A helical surface crowded with lysines and acidic side chains, with leucine and methionine lying among them, poses a mixed chemical problem: a binder must cover nonpolar carbon without stranding charges away from water or a partner. Here that surface belonged to a lysozyme inhibitor LprI-like N-terminal domain-containing protein from Acinetobacter, and the binder was a nanobody of 114 residues.

Target sequence: MHFLSAIILTVGSLSAMAVNAQSGGSQAYNQCLNTSYGQNKIIITCIDKELKIQEKLLKKYYKSNLENNASHQKNLEQQHQLWLNRMKQQCHFGVTSSFIEIKQKKCLLEMTKERVYYYEMKQIGYK

Starting nanobody: QVQLVESGGGLVQAEGSLRLSCLVSGDISDFGDLGWYRQAPGKQREFVARIIMDFFTDYADSVRGRFTISKDNSKKTLYLQMGSLQPEDTAVYYCRLRDDGDYWGQGTQVTVSS

Predicted complex (target, then binder):
Amino acid sequence: MHFLSAIILTVGSLSAMAVNAQSGGSQAYNQCLNTSYGQNKIIITCIDKELKIQEKLLKKYYKSNLENNASHQKNLEQQHQLWLNRMKQQCHFGVTSSFIEIKQKKCLLEMTKERVYYYEMKQIGYK
Amino acid sequence: QVQLVESGGGLVQAEGSLRLSCLVSGDISDFGDLGWYRQAPGKQREFVARIIMDFFTDYADSVRGRFTISKDNSKKTLYLQMGSLQPEDTAVYYCRLRDDGDYWGQGTQVTVSS
Repeated sequence: MHFLSAIILTVGSLSAMAVNAQSGGSQAYNQCLNTSYGQNKIIITCIDKELKIQEKLLKKYYKSNLENNASHQKNLEQQHQLWLNRMKQQCHFGVTSSFIEIKQKKCLLEMTKERVYYYEMKQIGYK
Repeated sequence: QVQLVESGGGLVQAEGSLRLSCLVSGDISDFGDLGWYRQAPGKQREFVARIIMDFFTDYADSVRGRFTISKDNSKKTLYLQMGSLQPEDTAVYYCRLRDDGDYWGQGTQVTVSS
């Protein structure tokens, strides 16, 4: 069954584009993690770098949503504050070791990435 | 370029109070880990307190209940309110930022006399 090899080439082209398309901070972040060898200090550095990238995207897309929905600006601002409050509640971990610090920062990172995606999709749909 | 400038150190009697300030300049992350560290003569630099955003705080056991970390984002200033000071708190106090880099201030001297 040598015939299946002829179709795999379509996958190769998508992988190059997909890596670049999804790789804003994510490619650098994954490379940083892969070279950390599980060292918590390096892992924390990786997360901090990715958080700064995601923060910039968050601010960009949030601002764009406010501008594109001026008649609903008060509601958008309220929803943003509710999201911040959820992050405070969900990502509150007690006394930190390096392991707990990583958990907290990953919580912040994942919630921020989800909100960036929400605002990005809302910007495209204008809803 | 990030810069951190500490101030508010000085000489104080035991059981006294001081408030340290750290002015932060440059392009920093709201998610940045801002903190205070201290170094006594002949000793290693040790953690004192940290804050992430405006609400996640952590303290060294030796200062818990006596020191309070806070920040004012409008003034770009990190604070350390130090109460019930003891001679053992004598050290150079350093401000630190960890975000996509790792930045330190020059330090401010705190001396607690008995």

All structures and outcomes were computed, and none was confirmed by experiment. Numbering ran sequentially along each chain rather than following an antibody scheme.

In the starting model, the binder's first complementarity-determining loop (CDR1) set Phe31 against target Leu51, Glu55 and Met87. CDR2 brought Phe55 and Phe56 to target Lys88 and paired Arg50 with target Glu101. From CDR3, Arg98 reached the same glutamate, while Asp99 and Asp100 met target Lys52. Each design was compared with the parent sequence, meaning the best found so far.

The first design carried Gly32Asn, and its predicted affinity roughly matched that of the parent sequence. Glycine had made no consistent contact from this CDR1 position, whereas asparagine hydrogen-bonded to target Glu55. However, the binder shifted, and its Asp27 and Ser29 lost hydrogen bonds, perhaps cancelling the gain. The substitution was not kept.

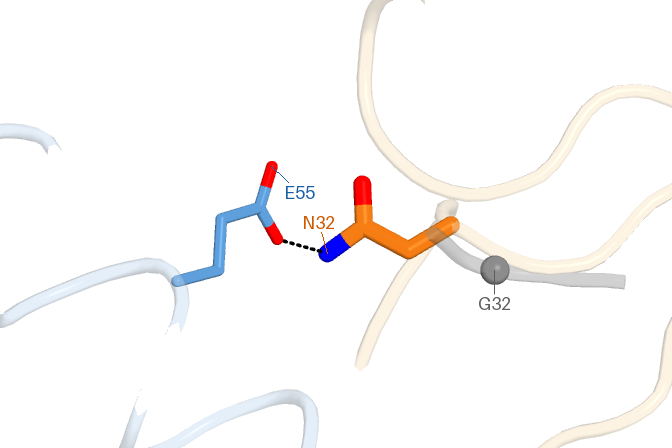
Gly32Asn is shown with the old side chain in gray, the new one in orange and target Glu55 in blue. The close-ups each come from a single predicted structure, whose polar contacts are dashed; the text counts only contacts that most of the models share.

Incorporating Phe31Val/Asp33Glu/Phe55Asp/Asp99Trp greatly reduced predicted affinity. The substitutions removed aromatic rings from CDR1 and CDR2, ended a salt bridge to target Lys52 and lengthened an acid already near target Glu101. No reliable complex emerged, so the damage could not be apportioned.

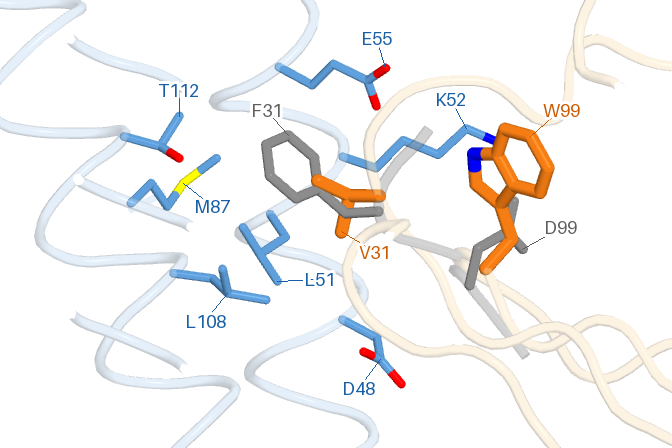
Phe31Val and Asp99Trp are overlaid on the earlier pose, with target residues including Leu51, Lys52, Glu55 and Met87.

For Asp100Val, the prediction was much worse binding. This CDR3 aspartate had rested against target Lys49 and Lys52, forming a salt bridge with the latter. Valine kept only the packing against Lys52, suggesting that a nonpolar side chain could not replace a carboxylate between these lysines.

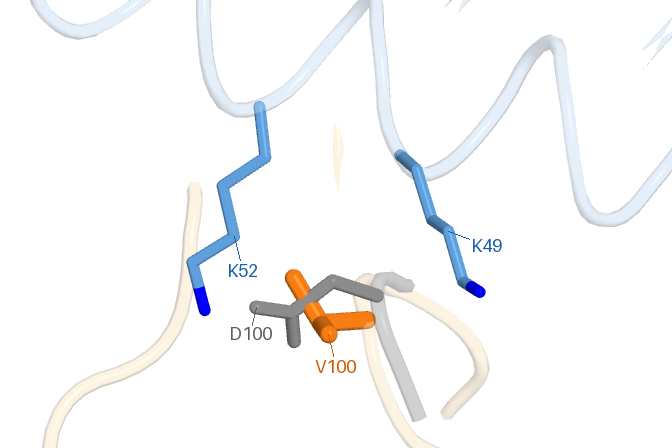
Asp100Val is shown beside target Lys49 and Lys52.

In CDR2, Phe56Arg sharply lowered predicted binding. The ring had lain among target Lys88, Cys91, His92, Gln104 and Leu108. Arginine gave no dependable pose, plausibly because it exchanged a broad nonpolar face for a positive charge next to a lysine.

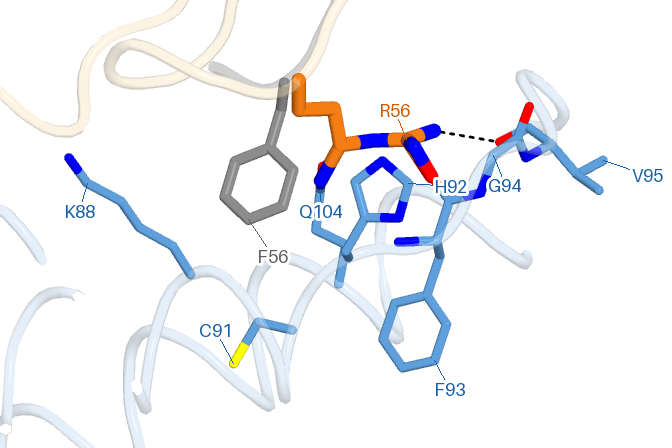
Phe56Arg is shown with target residues including Lys88, Cys91, His92 and Gln104.

With Phe31Asp/Ile52Gln/Asp58Lys/Asp99Asn on the binder, predicted affinity fell far below that of the parent sequence. The design put a charge where a ring had met target Leu51 and Met87, added polarity near target Leu108, reversed a peripheral charge and neutralized a partner of target Lys52. Any of these might have contributed, since the binder could not be placed with confidence.

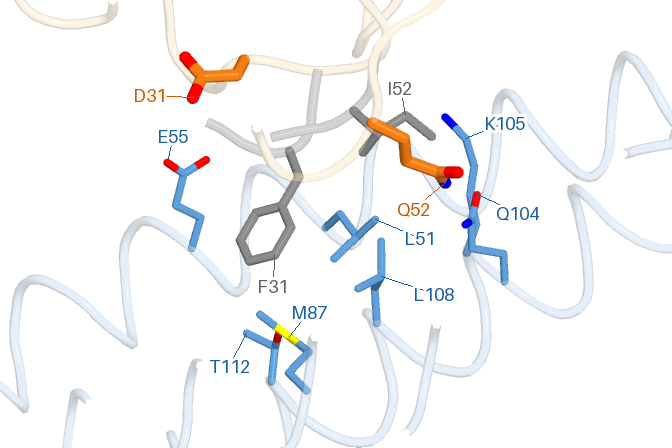
Phe31Asp and Ile52Gln are overlaid on the earlier pose, with target residues including Leu51, Met87, Gln104 and Leu108.

Incorporating Phe31Leu scarcely altered predicted affinity. Leucine retained none of the ring's steady contacts, but the binder moved so that its Ile52 met target Leu108 and its Arg50 hydrogen-bonded to target Gln104. CDR2 apparently made up for what CDR1 lost, and the starting nanobody remained the parent sequence.

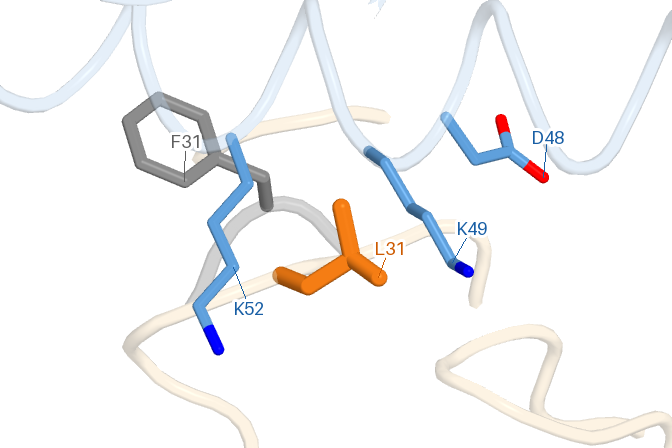
Phe31Leu is shown near target Asp48, Lys49 and Lys52, with the old binder laid onto the new pose.

The expected result of Arg50Ile was far weaker binding. Isoleucine could not reproduce the salt bridge from CDR2 to target Glu101, and no trustworthy pose was found. Either the lost ion pair or a branched hydrocarbon in a polar setting could have been responsible.

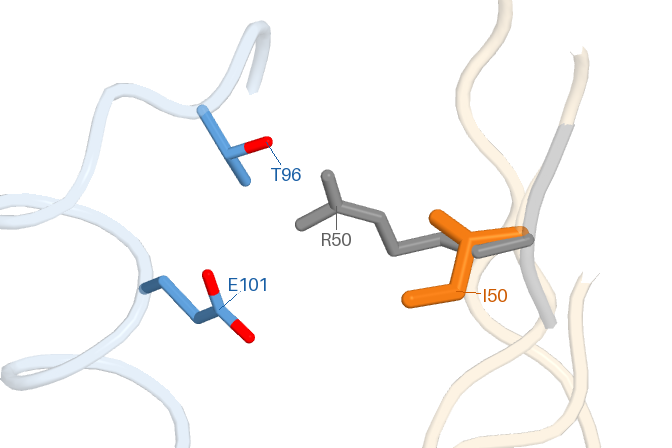
Arg50Ile is overlaid on the earlier pose beside target Thr96 and Glu101.

In CDR3, Asp99Gly raised predicted binding. Glycine gave up the salt bridge to target Lys52 and only grazed target Asp48 and Lys49. The binder resettled, losing some CDR1 contacts while its Phe47 packed against target Val95 and its Arg50 against target Glu101. Removing the side chain may have allowed a better overall fit, worth more than the ion pair. This design became the parent sequence.

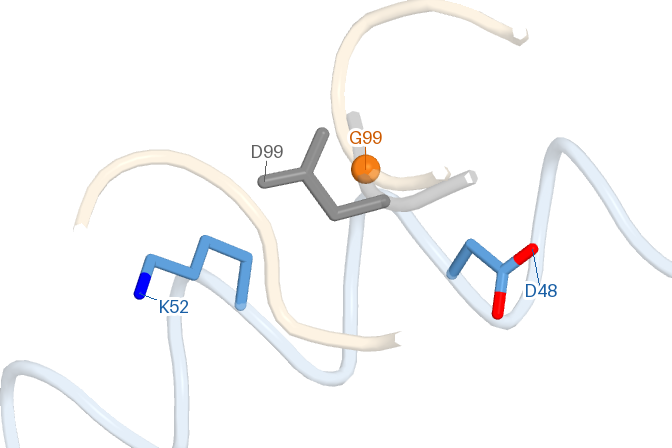
Asp99Gly is shown with target Asp48 and Lys52.

The next design added Ser29Gln/Met53Leu/Phe56Ile/Asp58Val, and predicted affinity decreased steeply. In the new parent sequence, binder Ser29 had a backbone hydrogen bond with target Lys52, Met53 lay against target Leu51, Glu55 and Thr112, and Asp58 hydrogen-bonded to target Gln104. Disturbing these along with the binder's Phe56 ring left no credible pose and no single culprit.

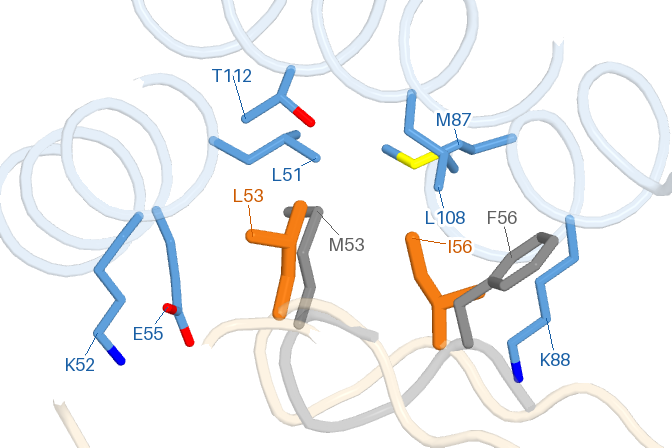
Phe56Ile and Met53Leu are shown with target residues including Leu51, Glu55, Lys88 and Leu108.

Incorporating Asp30Gln/Phe31Trp/Arg50Ile/Asp58Val reduced predicted affinity severely. The CDR1 residues had only brushed target Lys52, whereas binder Arg50 and Asp58 had supplied polar contacts around target Glu101 and Gln104. Making that pair nonpolar seemed the likelier cause, although no reliable structure was available to support this.

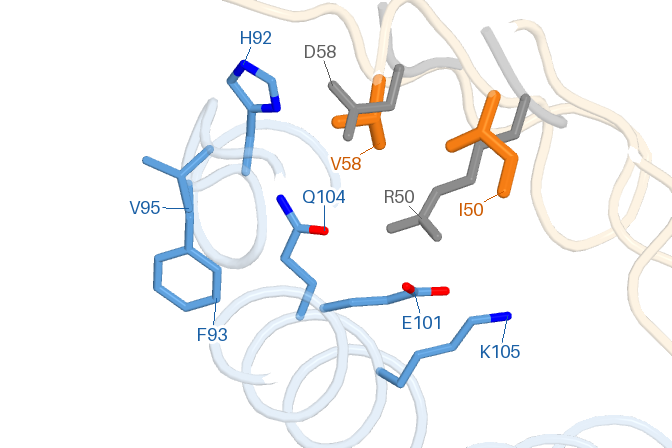
Asp58Val and Arg50Ile are shown with target residues including Val95, Glu101, Gln104 and Lys105.

For Gly32Asn, now on the Gly99 background, the prediction was little change in binding. Asparagine packed against target Lys52, which glycine had hardly reached, but the added contact brought no clear benefit and the substitution was set aside.

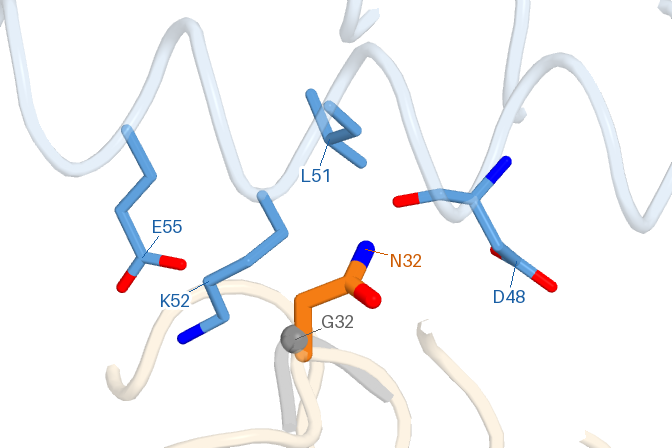
Gly32Asn is shown among target Asp48, Leu51, Lys52 and Glu55.

On its own, Phe56Ile lowered predicted binding. Isoleucine touched target Met87 and Lys88 but lost the ring's contacts with target Cys91, Gln104 and Leu108, and binder Phe47 left target Val95. Hydrophobicity alone seemed insufficient here without the reach of the flat ring.

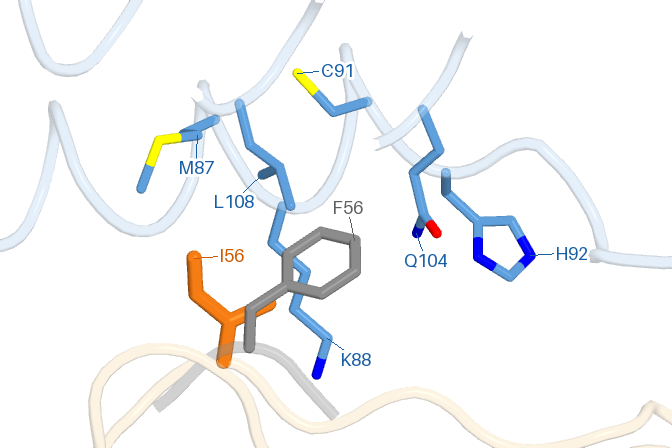
Phe56Ile is shown with target Met87, Lys88, Cys91, His92, Gln104 and Leu108.

With Gly99Leu on the binder, predicted affinity decreased relative to the parent sequence. Leucine packed against target Asp48 and Lys49, which glycine had merely skimmed, yet binder Phe47 lost its contact with target Val95. Since aspartate had also fared worse than glycine, a side chain here probably hindered the seating of the binder elsewhere.

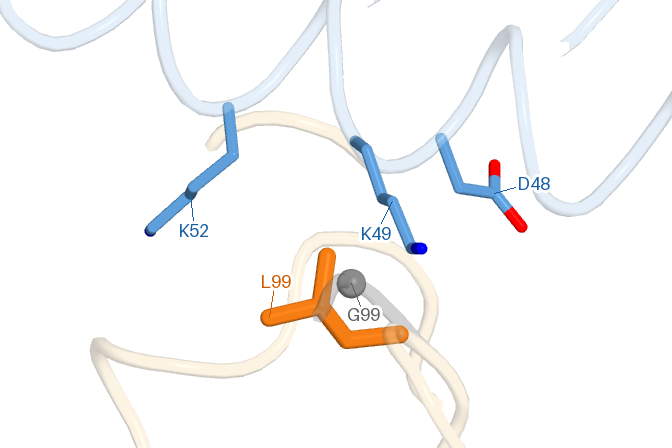
Gly99Leu is shown beside target Asp48, Lys49 and Lys52.

Incorporating Phe31Ala/Gly32Asn/Arg50Asp/Asp58Asn boosted predicted affinity. Binder Ala31 stayed marginal, while Asn32 hydrogen-bonded to target Asp48 and packed against it and target Leu51 and Lys52. Binder Asn58 preserved the hydrogen bond to target Gln104 and added packing with target Val95. The new Asp50 made no lasting contact, so the arginine's salt bridge to target Glu101 was dispensable in this setting. Gly32Asn alone had been neutral, implying that the gain needed at least one of its companions. All four substitutions were carried forward.

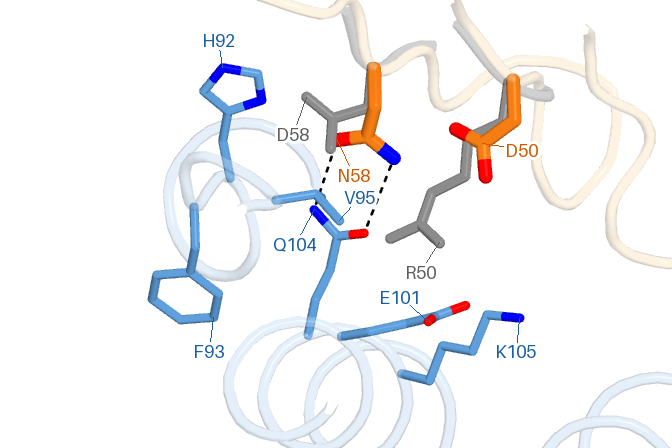
Asp58Asn and Arg50Asp are shown with target residues including Val95, Glu101, Gln104 and Lys105.

The expected result of Phe55Gly was weaker binding. This CDR2 ring had covered target Leu84, Met87 and Lys88, whereas glycine barely reached the lysine. Uncovering that largely nonpolar patch was the probable cost, perhaps compounded by a more flexible loop.

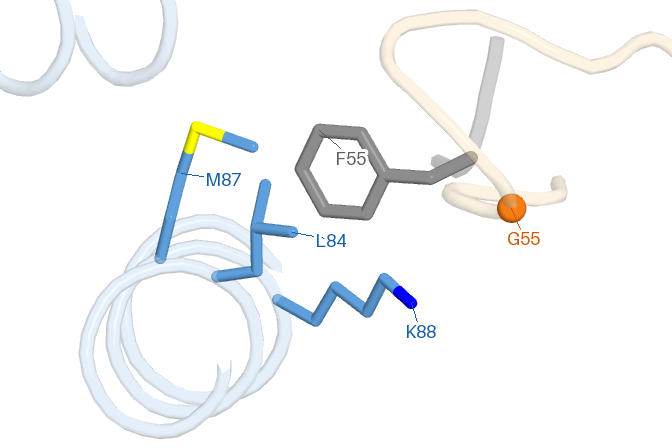
Phe55Gly is shown with target Leu84, Met87 and Lys88.

In CDR1, Asp30Trp raised predicted binding. A salt bridge to target Lys56 disappeared, and tryptophan made only glancing contact with target Lys52. Binder Asp100 gained packing against target Lys49, while binder Asn32 lost its packing against target Leu51 and Lys52. These contacts did not readily explain the gain. The design became the parent sequence.

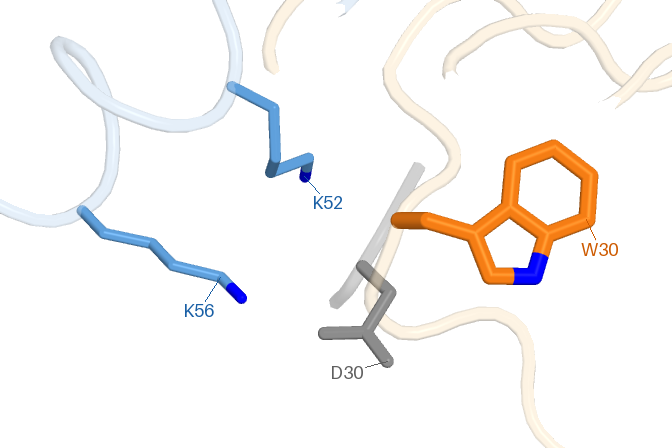
Asp30Trp is shown near target Lys52 and Lys56.

With Trp30Asp/Asn58Glu/Arg98Ser/Gly99Asp on the binder, predicted affinity dropped far below that of the parent sequence. The design reversed two favorable substitutions, put a longer, charged residue beside target Gln104 and removed the CDR3 salt bridge to target Glu101. No convincing pose remained, and the effects could not be separated.

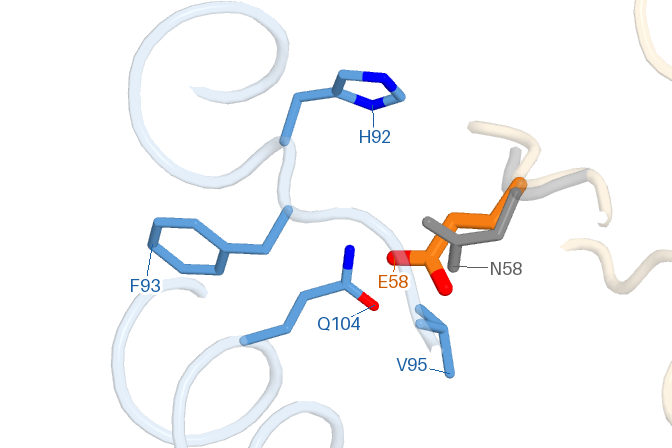
Asn58Glu is overlaid on the earlier pose with target His92, Phe93, Val95 and Gln104.

The best design overall therefore carried Asp30Trp/Phe31Ala/Gly32Asn/Arg50Asp/Asp58Asn/Asp99Gly. It was predicted to bind far better than the starting nanobody, through a confidently modelled interface.

Final nanobody: QVQLVESGGGLVQAEGSLRLSCLVSGDISWANDLGWYRQAPGKQREFVADIIMDFFTNYADSVRGRFTISKDNSKKTLYLQMGSLQPEDTAVYYCRLRGDGDYWGQGTQVTVSS

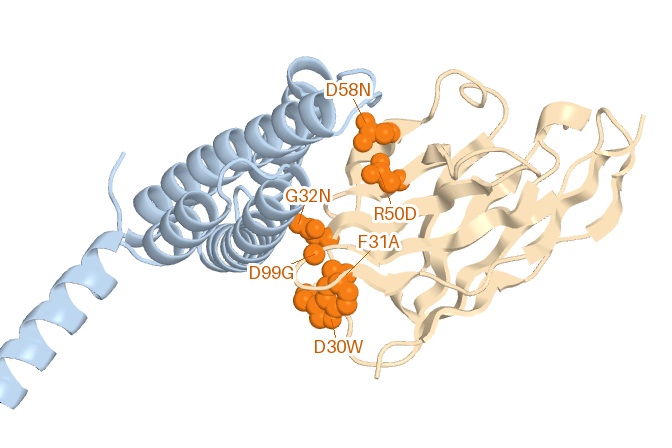
The final complex is shown with the target in pale blue, the binder in pale orange and the side chains that differ from the start as orange spheres.

Against this target, the predictions favored a nonpolar CDR2 surface bordered by polar partners. The clearest preferences were for aromatic rings at binder position 55, over target Leu84, Met87 and Lys88, and position 56, among target Lys88, Cys91, Gln104 and Leu108. Binder Ile52 and Met53 extended this surface across target Leu108, Leu51 and Thr112. Around it, binder Asn32 hydrogen-bonded to the backbone of target Asp48 and binder Asn58 to target Gln104, while binder Asp33, Asp54 and Arg98 paired with target Lys105, Lys59 and Glu101, respectively. The individual worth of these supporting contacts was not established.

The predictions also favored glycine at binder position 99, aspartate over valine at 100 beside the target's lysines, and tryptophan over aspartate at 30, for reasons that remained unclear. Position 31 needed no ring, and position 50 accepted aspartate in combination with other changes. They argued against removing either CDR2 ring, adding bulk at 99 or placing branched nonpolar residues at 50 or 100.